The target was a KilA N-terminal/APSES-type HTH DNA-binding domain-containing protein from Cyanobacteriota.

Target sequence: MDLDIPLHLILAAMSDEGGMFKKTSAADFCARWTLDKKGVAIDQRGYREASKALLSELTGYQTTSTNIWLSDRERTPELVEKYLTLVDLVWMAEKLKEKAVDDSAKDM

Starting antibody Fv, numbered sequentially along each chain: VH: EVQLEESGPELVKPGASVKISCKASGYTFTDHDINWLRQKPGQGLEWIGWVYRGNTSINEKFKDKATLTADTSSSIVYMHLSSLTSDDNAVYFCTRGESIRAFDYWGEGTLLTVSS VL: DILMTQTPLSLPVSLGDQASISCRSSQSLFLTKDIYLLEWYLQKPGQSPTLLIYKATSRASGVPDRFSGSGSGTDFTLKISRVEAEDLGVYYCFQSVDPPYTFGAGTKLEVK

The predicted pose of the binder on its target:
Amino acid sequence: MDLDIPLHLILAAMSDEGGMFKKTSAADFCARWTLDKKGVAIDQRGYREASKALLSELTGYQTTSTNIWLSDRERTPELVEKYLTLVDLVWMAEKLKEKAVDDSAKDM
Amino acid sequence: EVQLEESGPELVKPGASVKISCKASGYTFTDHDINWLRQKPGQGLEWIGWVYRGNTSINEKFKDKATLTADTSSSIVYMHLSSLTSDDNAVYFCTRGESIRAFDYWGEGTLLTVSS
Amino acid sequence: DILMTQTPLSLPVSLGDQASISCRSSQSLFLTKDIYLLEWYLQKPGQSPTLLIYKATSRASGVPDRFSGSGSGTDFTLKISRVEAEDLGVYYCFQSVDPPYTFGAGTKLEVK
Repeated sequence: MDLDIPLHLILAAMSDEGGMFKKTSAADFCARWTLDKKGVAIDQRGYREASKALLSELTGYQTTSTNIWLSDRERTPELVEKYLTLVDLVWMAEKLKEKAVDDSAKDM
Repeated sequence: EVQLEESGPELVKPGASVKISCKASGYTFTDHDINWLRQKPGQGLEWIGWVYRGNTSINEKFKDKATLTADTSSSIVYMHLSSLTSDDNAVYFCTRGESIRAFDYWGEGTLLTVSS
Repeated sequence: DILMTQTPLSLPVSLGDQASISCRSSQSLFLTKDIYLLEWYLQKPGQSPTLLIYKATSRASGVPDRFSGSGSGTDFTLKISRVEAEDLGVYYCFQSVDPPYTFGAGTKLEVK
């Protein structure tokens, strides 16, 4: 496993006192990732279904639960938000690594 | 100007099938979805389904009743209704989806009458 | 399925009065940030419905400013500040956040 996420960001994502770091809601998480992972933009028909499926694949919960999280942040378990924040960090790191590789190829 | 032209009224016998059309004009057809809705006499509105870029979604209530298709080259959406009964008596509307899925343009409606 | 409950079902008014129509959903209509996928449509007698309000609070093009939408979560309101004869008809709220998409039963706005 080749993860380059700094330990302090991991600890902030798992902490109630993350300073400038904020846990993601399920809705905000899907606004960043559903298009990339499921091919459905937020303004397209099918967005809610794709977002429910994405969260279900990540968490193992049924779509009835993931629908609640998308609609009502206060009914979203804190551990789910912490987990999604970690996934968010991993996926952002993977995108940055891909960009660094592309930039190195350009220098060749 | 955006227009949705529905096919004309239909009078059919029980057990028959019908195909209602909605011809879109005045915009790039593939940039927007088309939805079908039903309004029974004296009643409210029900969503049947949508068509968008070769994909469809159908309200489970209508899965055995309605089939949606499109001909992109002619900008026409079709709704096929099968095994008709008097319960299917209604006006059927097509609509265009815009700006976070609002229905900004509506057809005039197609009256379907199923009688013996 | 998301149940949409409108009240009242019939709303008799005198022209010039303020009118207020409530729509409550069985689930939050939240999409993202401050966006709720709640719409209001007016169907005048013998006509197709027309869009009045989308995203709970945004007036559609050509809709007079006497129409205003408000609300969030599961509770939404349409207000007409001074009812005119052209405003008479049936008002429907509608959600498109989760399929099947559903309408309220309608509120008939009519003259006393």

Every structure and binding effect described here was predicted by computation rather than measured.

## Mutant 1: VH I100L, VL T32V

VH I100 rested against target D43, and VL T32 against target I42. Once VH I100L and VL T32V were made, the predicted interaction was about the same, and the starting antibody remained the working design. Leucine and valine kept the same partners, as one might expect of swaps that hardly change side-chain size.

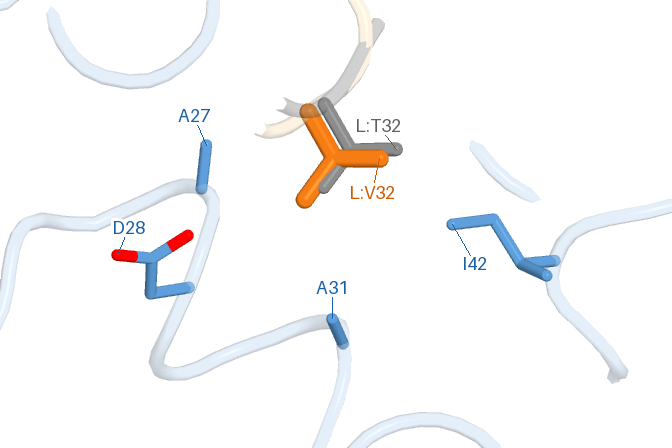
VL T32V near target A27, D28, A31 and I42, with the old side chain gray, the new one orange and target residues blue. Throughout, dashed lines are the polar contacts of just the one model drawn; the text counts only contacts that most of the models share.

## Mutant 2: VH R101K, VL L31I

VH R101 hydrogen-bonded to the backbone of target I42 and, through its own backbone, to target R45, which it lay against despite their like charges. VL L31 contacted target I42 and Y47. Introducing VH R101K and VL L31I brought a steep decline in predicted binding. No reliable pose emerged. Lysine lacks arginine's flat, hydrogen-bonding guanidinium and isoleucine branches earlier than leucine, so either might have spoiled the fit.

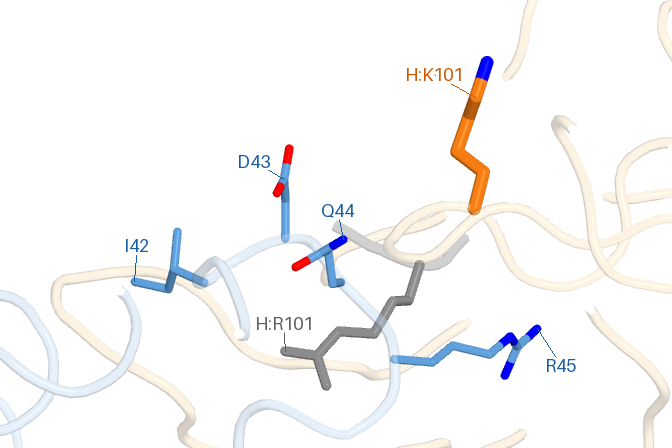
VH R101K beside target I42, D43, Q44 and R45.

## Mutant 3: VH Y52K, VL F30L

VH Y52 lay against target Q44, while VL F30 touched target A27 and made a backbone hydrogen bond to target R48. The mutant carrying VH Y52K and VL F30L was predicted to bind far worse than the working design. Its placement was uncertain. Losing the aromatic rings may have cost packing, and the lysine would have added positive charge near target R45.

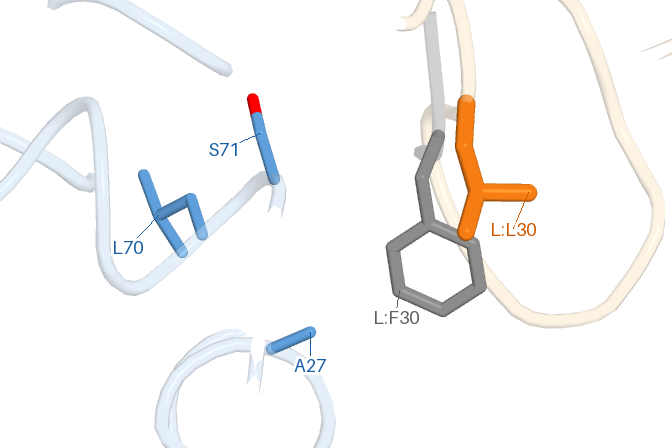
VL F30L with target A27, L70 and S71.

## Mutant 4: VH R101Q, VL P99R

VH R101 engaged target I42 and R45, and VL P99 sat against target E49. With VH R101Q and VL P99R applied, modelled binding was greatly reduced. The complex could not be modelled convincingly. Glutamine may have been too short to replace arginine, or the bulky new VL residue may not have fitted, however attractive the neighboring glutamate looked.

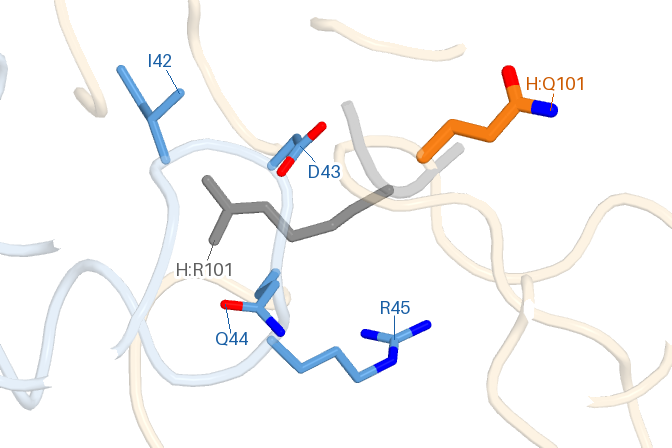
VH R101Q beside target I42, D43, Q44 and R45.

## Mutant 5: VH F103Y, VL S96T

VH F103 and VL S96 both only grazed target R45. Once VH F103Y and VL S96T were made, the predicted interaction was severely undermined. There was no dependable pose, and such faint original contacts did not explain the loss. Perhaps the added hydroxyl or methyl crowded the region where the antibody's chains met.

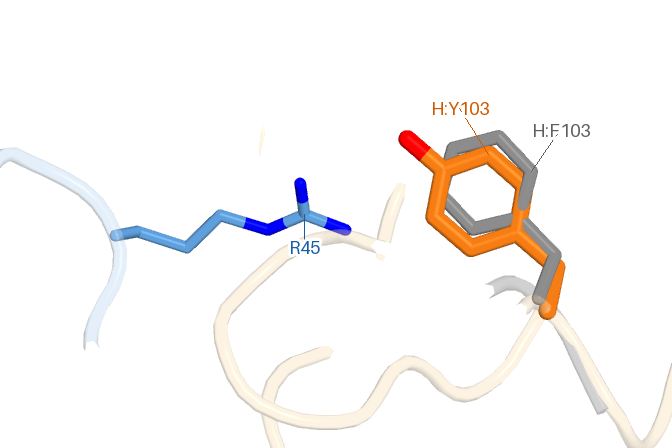
VH F103Y near target R45, with the mutant laid onto the earlier design's pose.

## Mutant 6: VH F103M, VL T32Y

VH F103 lay at the fringe of target R45, and VL T32 touched only target I42. Introducing VH F103M and VL T32Y improved predicted binding, and this became the working design. The methionine stayed peripheral, but the tyrosine spread across target D28, A31 and I42, while VL F30 lost touch with target A27. The ring plausibly covered surface that threonine and valine could not reach, although the methionine may also have contributed.

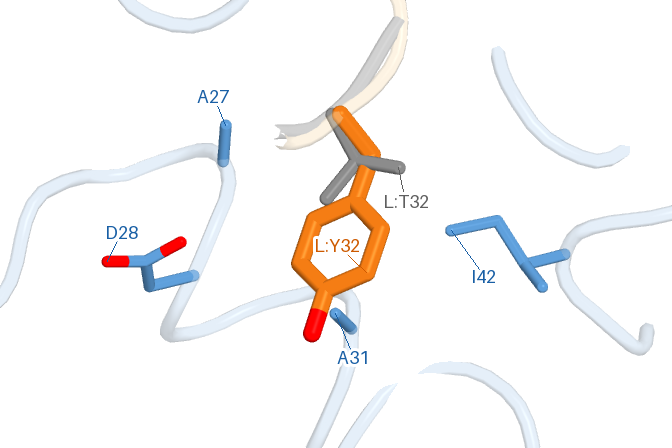
VL T32Y with target A27, D28, A31 and I42.

## Mutant 7: VH E98T, VH S99G, VL P99V

VH E98 had no persistent target contact, VH S99 brushed target D43, and VL P99 leaned on target E49. The mutant combining VH E98T, VH S99G and VL P99V was judged a better binder in the prediction and became the working design. Each new residue kept much the same contacts. Elsewhere, VH I100 eased away from target D43, and VL D98 came near the like-charged target E49. None of this explained the gain, though removing an acid near target D43 or freeing the CDR-H3 backbone might have helped.

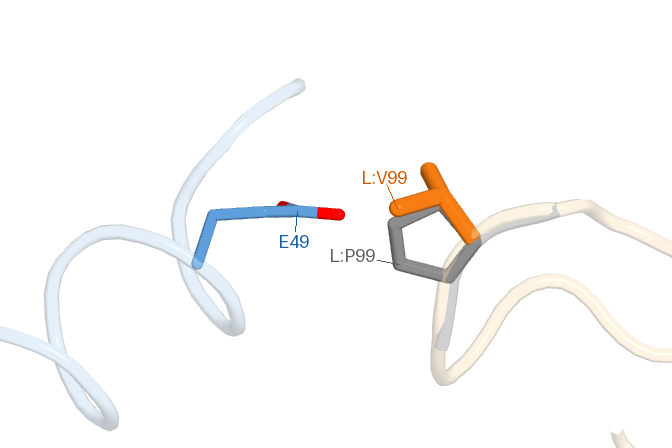
VL P99V beside target E49.

## Mutant 8: VH D33E, VH R101T

VH D33 formed a salt bridge with target R45. VH R101 also contacted that arginine and now hydrogen-bonded to the backbones of target I42 and Q44. With VH D33E and VH R101T applied, predicted binding fell sharply. Glutamate kept the salt bridge, but threonine made no lasting contact. VL L31 slipped off target I42, and VL D98 shifted from target R48 to N67. Losing the arginine's reach seemed the likelier cause, though the longer acid could also have displaced the target.

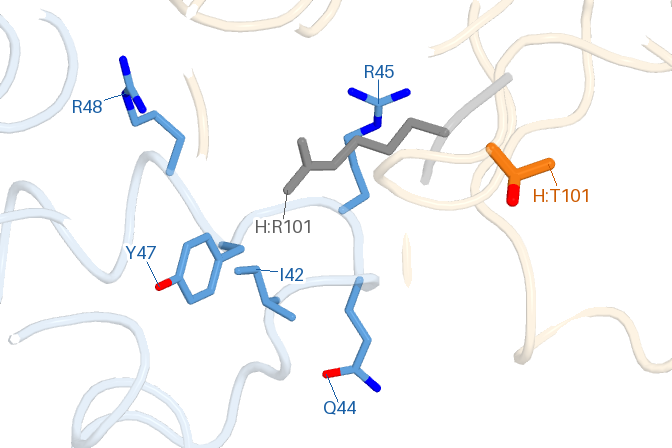
VH R101T with target I42, Q44, R45, Y47 and R48.

## Mutant 9: VH N35D, VH Y52H

VH N35 was marginally in contact with target R45, while VH Y52 now lay against target Q44 and R45 and hydrogen-bonded to the glutamine. Once VH N35D and VH Y52H were made, the predicted interaction was essentially preserved, and the working design stood. The aspartate gained a salt bridge to target R45, but histidine scarcely reached target Q44, and VL S28 let go of target S71. The gains and losses may have cancelled.

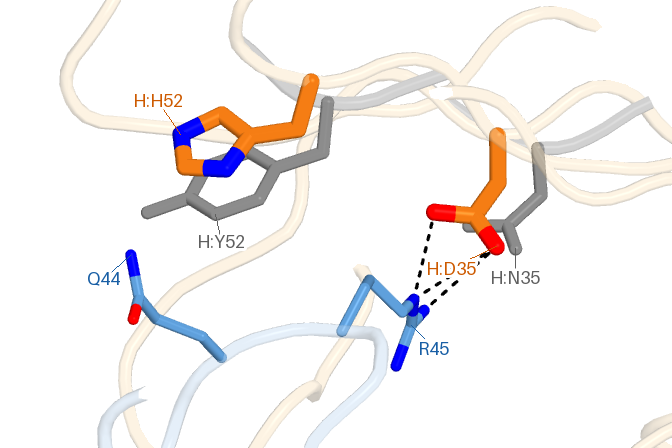
VH Y52H and VH N35D with target Q44 and R45.

## Mutant 10: VH G97E, VL V99H

VH G97 skirted target R45, and VL V99 rested on target E49. Introducing VH G97E and VL V99H caused a large drop in predicted binding. No credible pose was found. An acid near an arginine looks appealing, but the glycine's position may have had no room for it. Histidine, like arginine earlier, may also have been too large at VL 99.

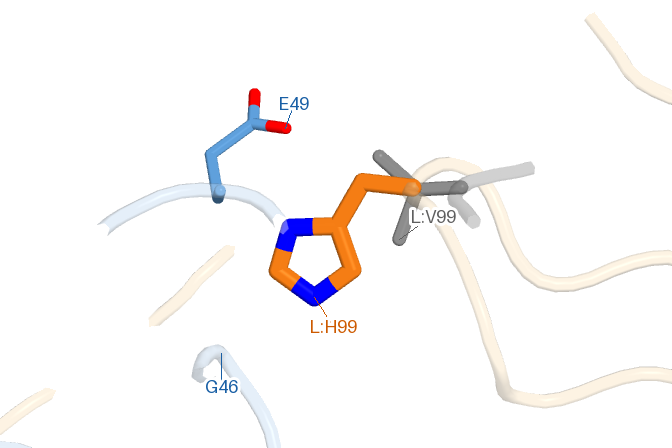
VL V99H with target G46 and E49.

## Mutant 11: VH W50F, VH R101A

VH W50 lay against target R45, and VH R101 hydrogen-bonded to target I42, Q44 and R45. The mutant with VH W50F and VH R101A was predicted to bind worse. Phenylalanine still contacted target R45, but alanine hardly did and lost the hydrogen bonds, which probably mattered. This was the mildest setback among the VH R101 replacements, but each had a different companion mutation, so they could not be ranked on their own.

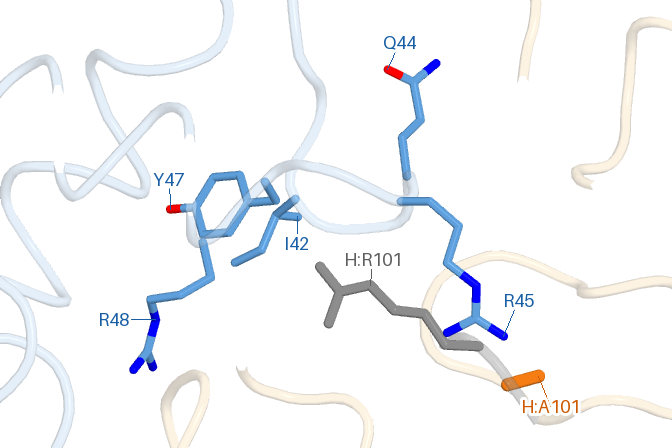
VH R101A with target I42, Q44, R45, Y47 and R48.

## Mutant 12: VH I100L, VL S96N

VH I100 now only skimmed target D43, as VL S96 did target R45. With VH I100L and VL S96N applied, predicted binding was enhanced, giving a new working design. Leucine settled against target D43, and asparagine hydrogen-bonded to target R45, as did VL Y101 and the backbone of VH T98. VH G99 made a backbone-to-backbone hydrogen bond with target D43, while VH R101 gave up its hold on target I42 and R45.

Asparagine, longer than serine and without threonine's early branch, may have reached the arginine without crowding it. The leucine had appeared in the neutral first mutant, but in a different background, so neither mutation could take sole credit.

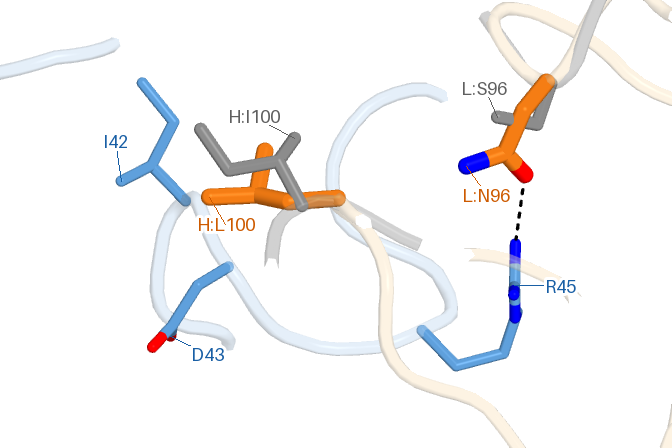
VH I100L and VL S96N with target I42, D43 and R45.

## Mutant 13: VH D33K, VH G99K

VH D33 held the salt bridge to target R45, and VH G99 the backbone bond to target D43. Once VH D33K and VH G99K were made, the predicted interaction was badly undermined. The pose became unreliable. Charge reversal at VH 33 would be expected to repel the arginine, and a long side chain at VH 99 may have obstructed the backbones' close approach.

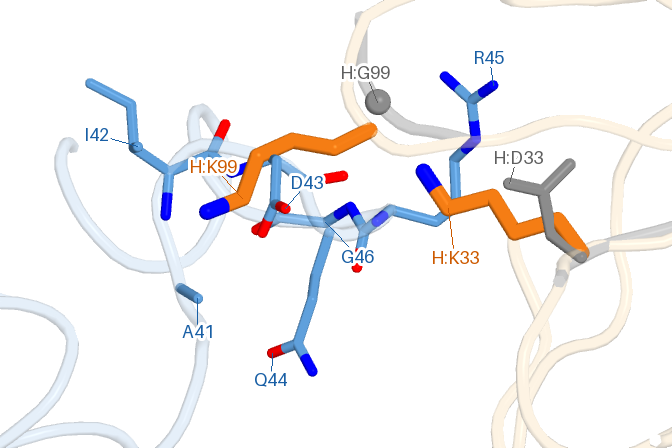
VH D33K and VH G99K near target A41, I42, D43, Q44, R45 and G46, with the mutant laid onto the earlier design's pose.

## Mutant 14: VH G99N, VL V99P

VH G99 was bonded to the backbone of target D43, and VL V99 touched target E49. Introducing VH G99N and the reversion VL V99P lowered predicted binding. Proline still met target E49, but asparagine had no stable contact, and VL Y101 disengaged from target R45. Glycine's small size and flexibility probably suited this loop conformation, though the proline could have shared the blame.

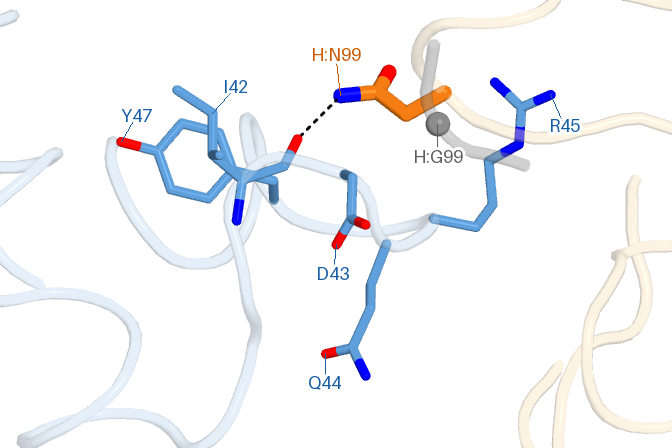
VH G99N with target I42, D43, Q44, R45 and Y47.

## Mutant 15: VH R53N, VL Y101R

VH R53 had only glancing contact with target Q44, whereas VL Y101 lay against target R45 and hydrogen-bonded to it. The mutant carrying VH R53N and VL Y101R was judged far worse in predicted binding. It had no trustworthy pose. Replacing an aromatic partner of target R45 with another positive charge was the more obvious suspect.

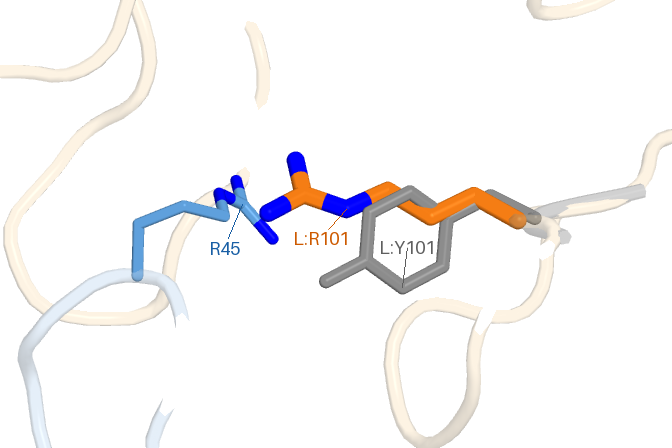
VL Y101R near target R45, with the mutant laid onto the earlier design's pose.

## Mutant 16: VH T98Y, VH A102E, VL Y101Q

The VH T98 backbone and VL Y101 hydrogen-bonded to target R45, and VH A102 lay just within its reach. With VH T98Y, VH A102E and VL Y101Q applied, modelled binding was much reduced. Neither new VH residue held a contact, and glutamine only brushed target R45. VH G99 lost its bond to target D43, and VL Y32 left target D28 and A31. New hydrogen bonds from VH N35 to target R45 and from VH R101 to target Q44 apparently could not compensate for the lost ring and the disturbed loop.

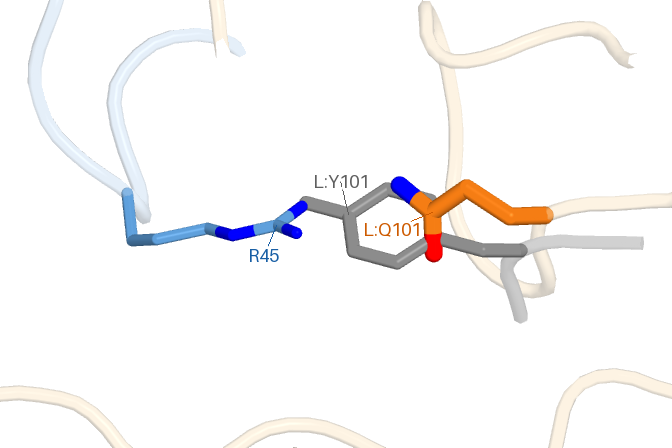
VL Y101Q beside target R45.

## The final design

Mutant 12 was the best overall, with a confidently modelled interface and far better predicted binding than the start. It carried VH E98T, S99G, I100L and F103M, together with VL T32Y, S96N and P99V.

Final sequence: VH: EVQLEESGPELVKPGASVKISCKASGYTFTDHDINWLRQKPGQGLEWIGWVYRGNTSINEKFKDKATLTADTSSSIVYMHLSSLTSDDNAVYFCTRGTGLRAMDYWGEGTLLTVSS VL: DILMTQTPLSLPVSLGDQASISCRSSQSLFLYKDIYLLEWYLQKPGQSPTLLIYKATSRASGVPDRFSGSGSGTDFTLKISRVEAEDLGVYYCFQNVDVPYTFGAGTKLEVK

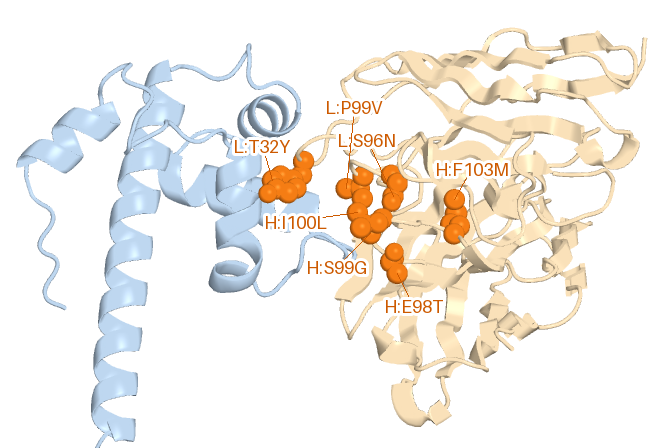
The whole final complex, with the target pale blue, the binder pale orange and side chains that differ from the start as orange spheres.

## What the target wanted

The predictions favored a pocket built around target R45: an acid at VH 33, aromatic rings at VH 50, VH 52 and VL 101, and hydrogen bonds from VL N96, VL Y101 and the VH T98 backbone. Beside it, glycine at VH 99 and leucine at VH 100 suited target D43.

They also favored broad packing by CDR-L1, with VL L31 on target I42 and Y47 and a large ring at VL 32 spanning target D28, A31 and I42. VL Q27, S28 and F30 added hydrogen bonds to target N67, S71 and R48, respectively. VL D98 paired with target K52, and a compact nonpolar residue at VL 99 suited target E49.

The predictions argued against new positive charges around target R45, bulk at VH 97, VH 99 or VL 99, and losing the ring at VL 101. Extra acids near target R45 brought no net gain in the combinations tried. Keeping VH R101 also looked prudent, although its replacements were all tested before its contacts receded. Because mutations always came in groups, these preferences remained inferences about individual positions.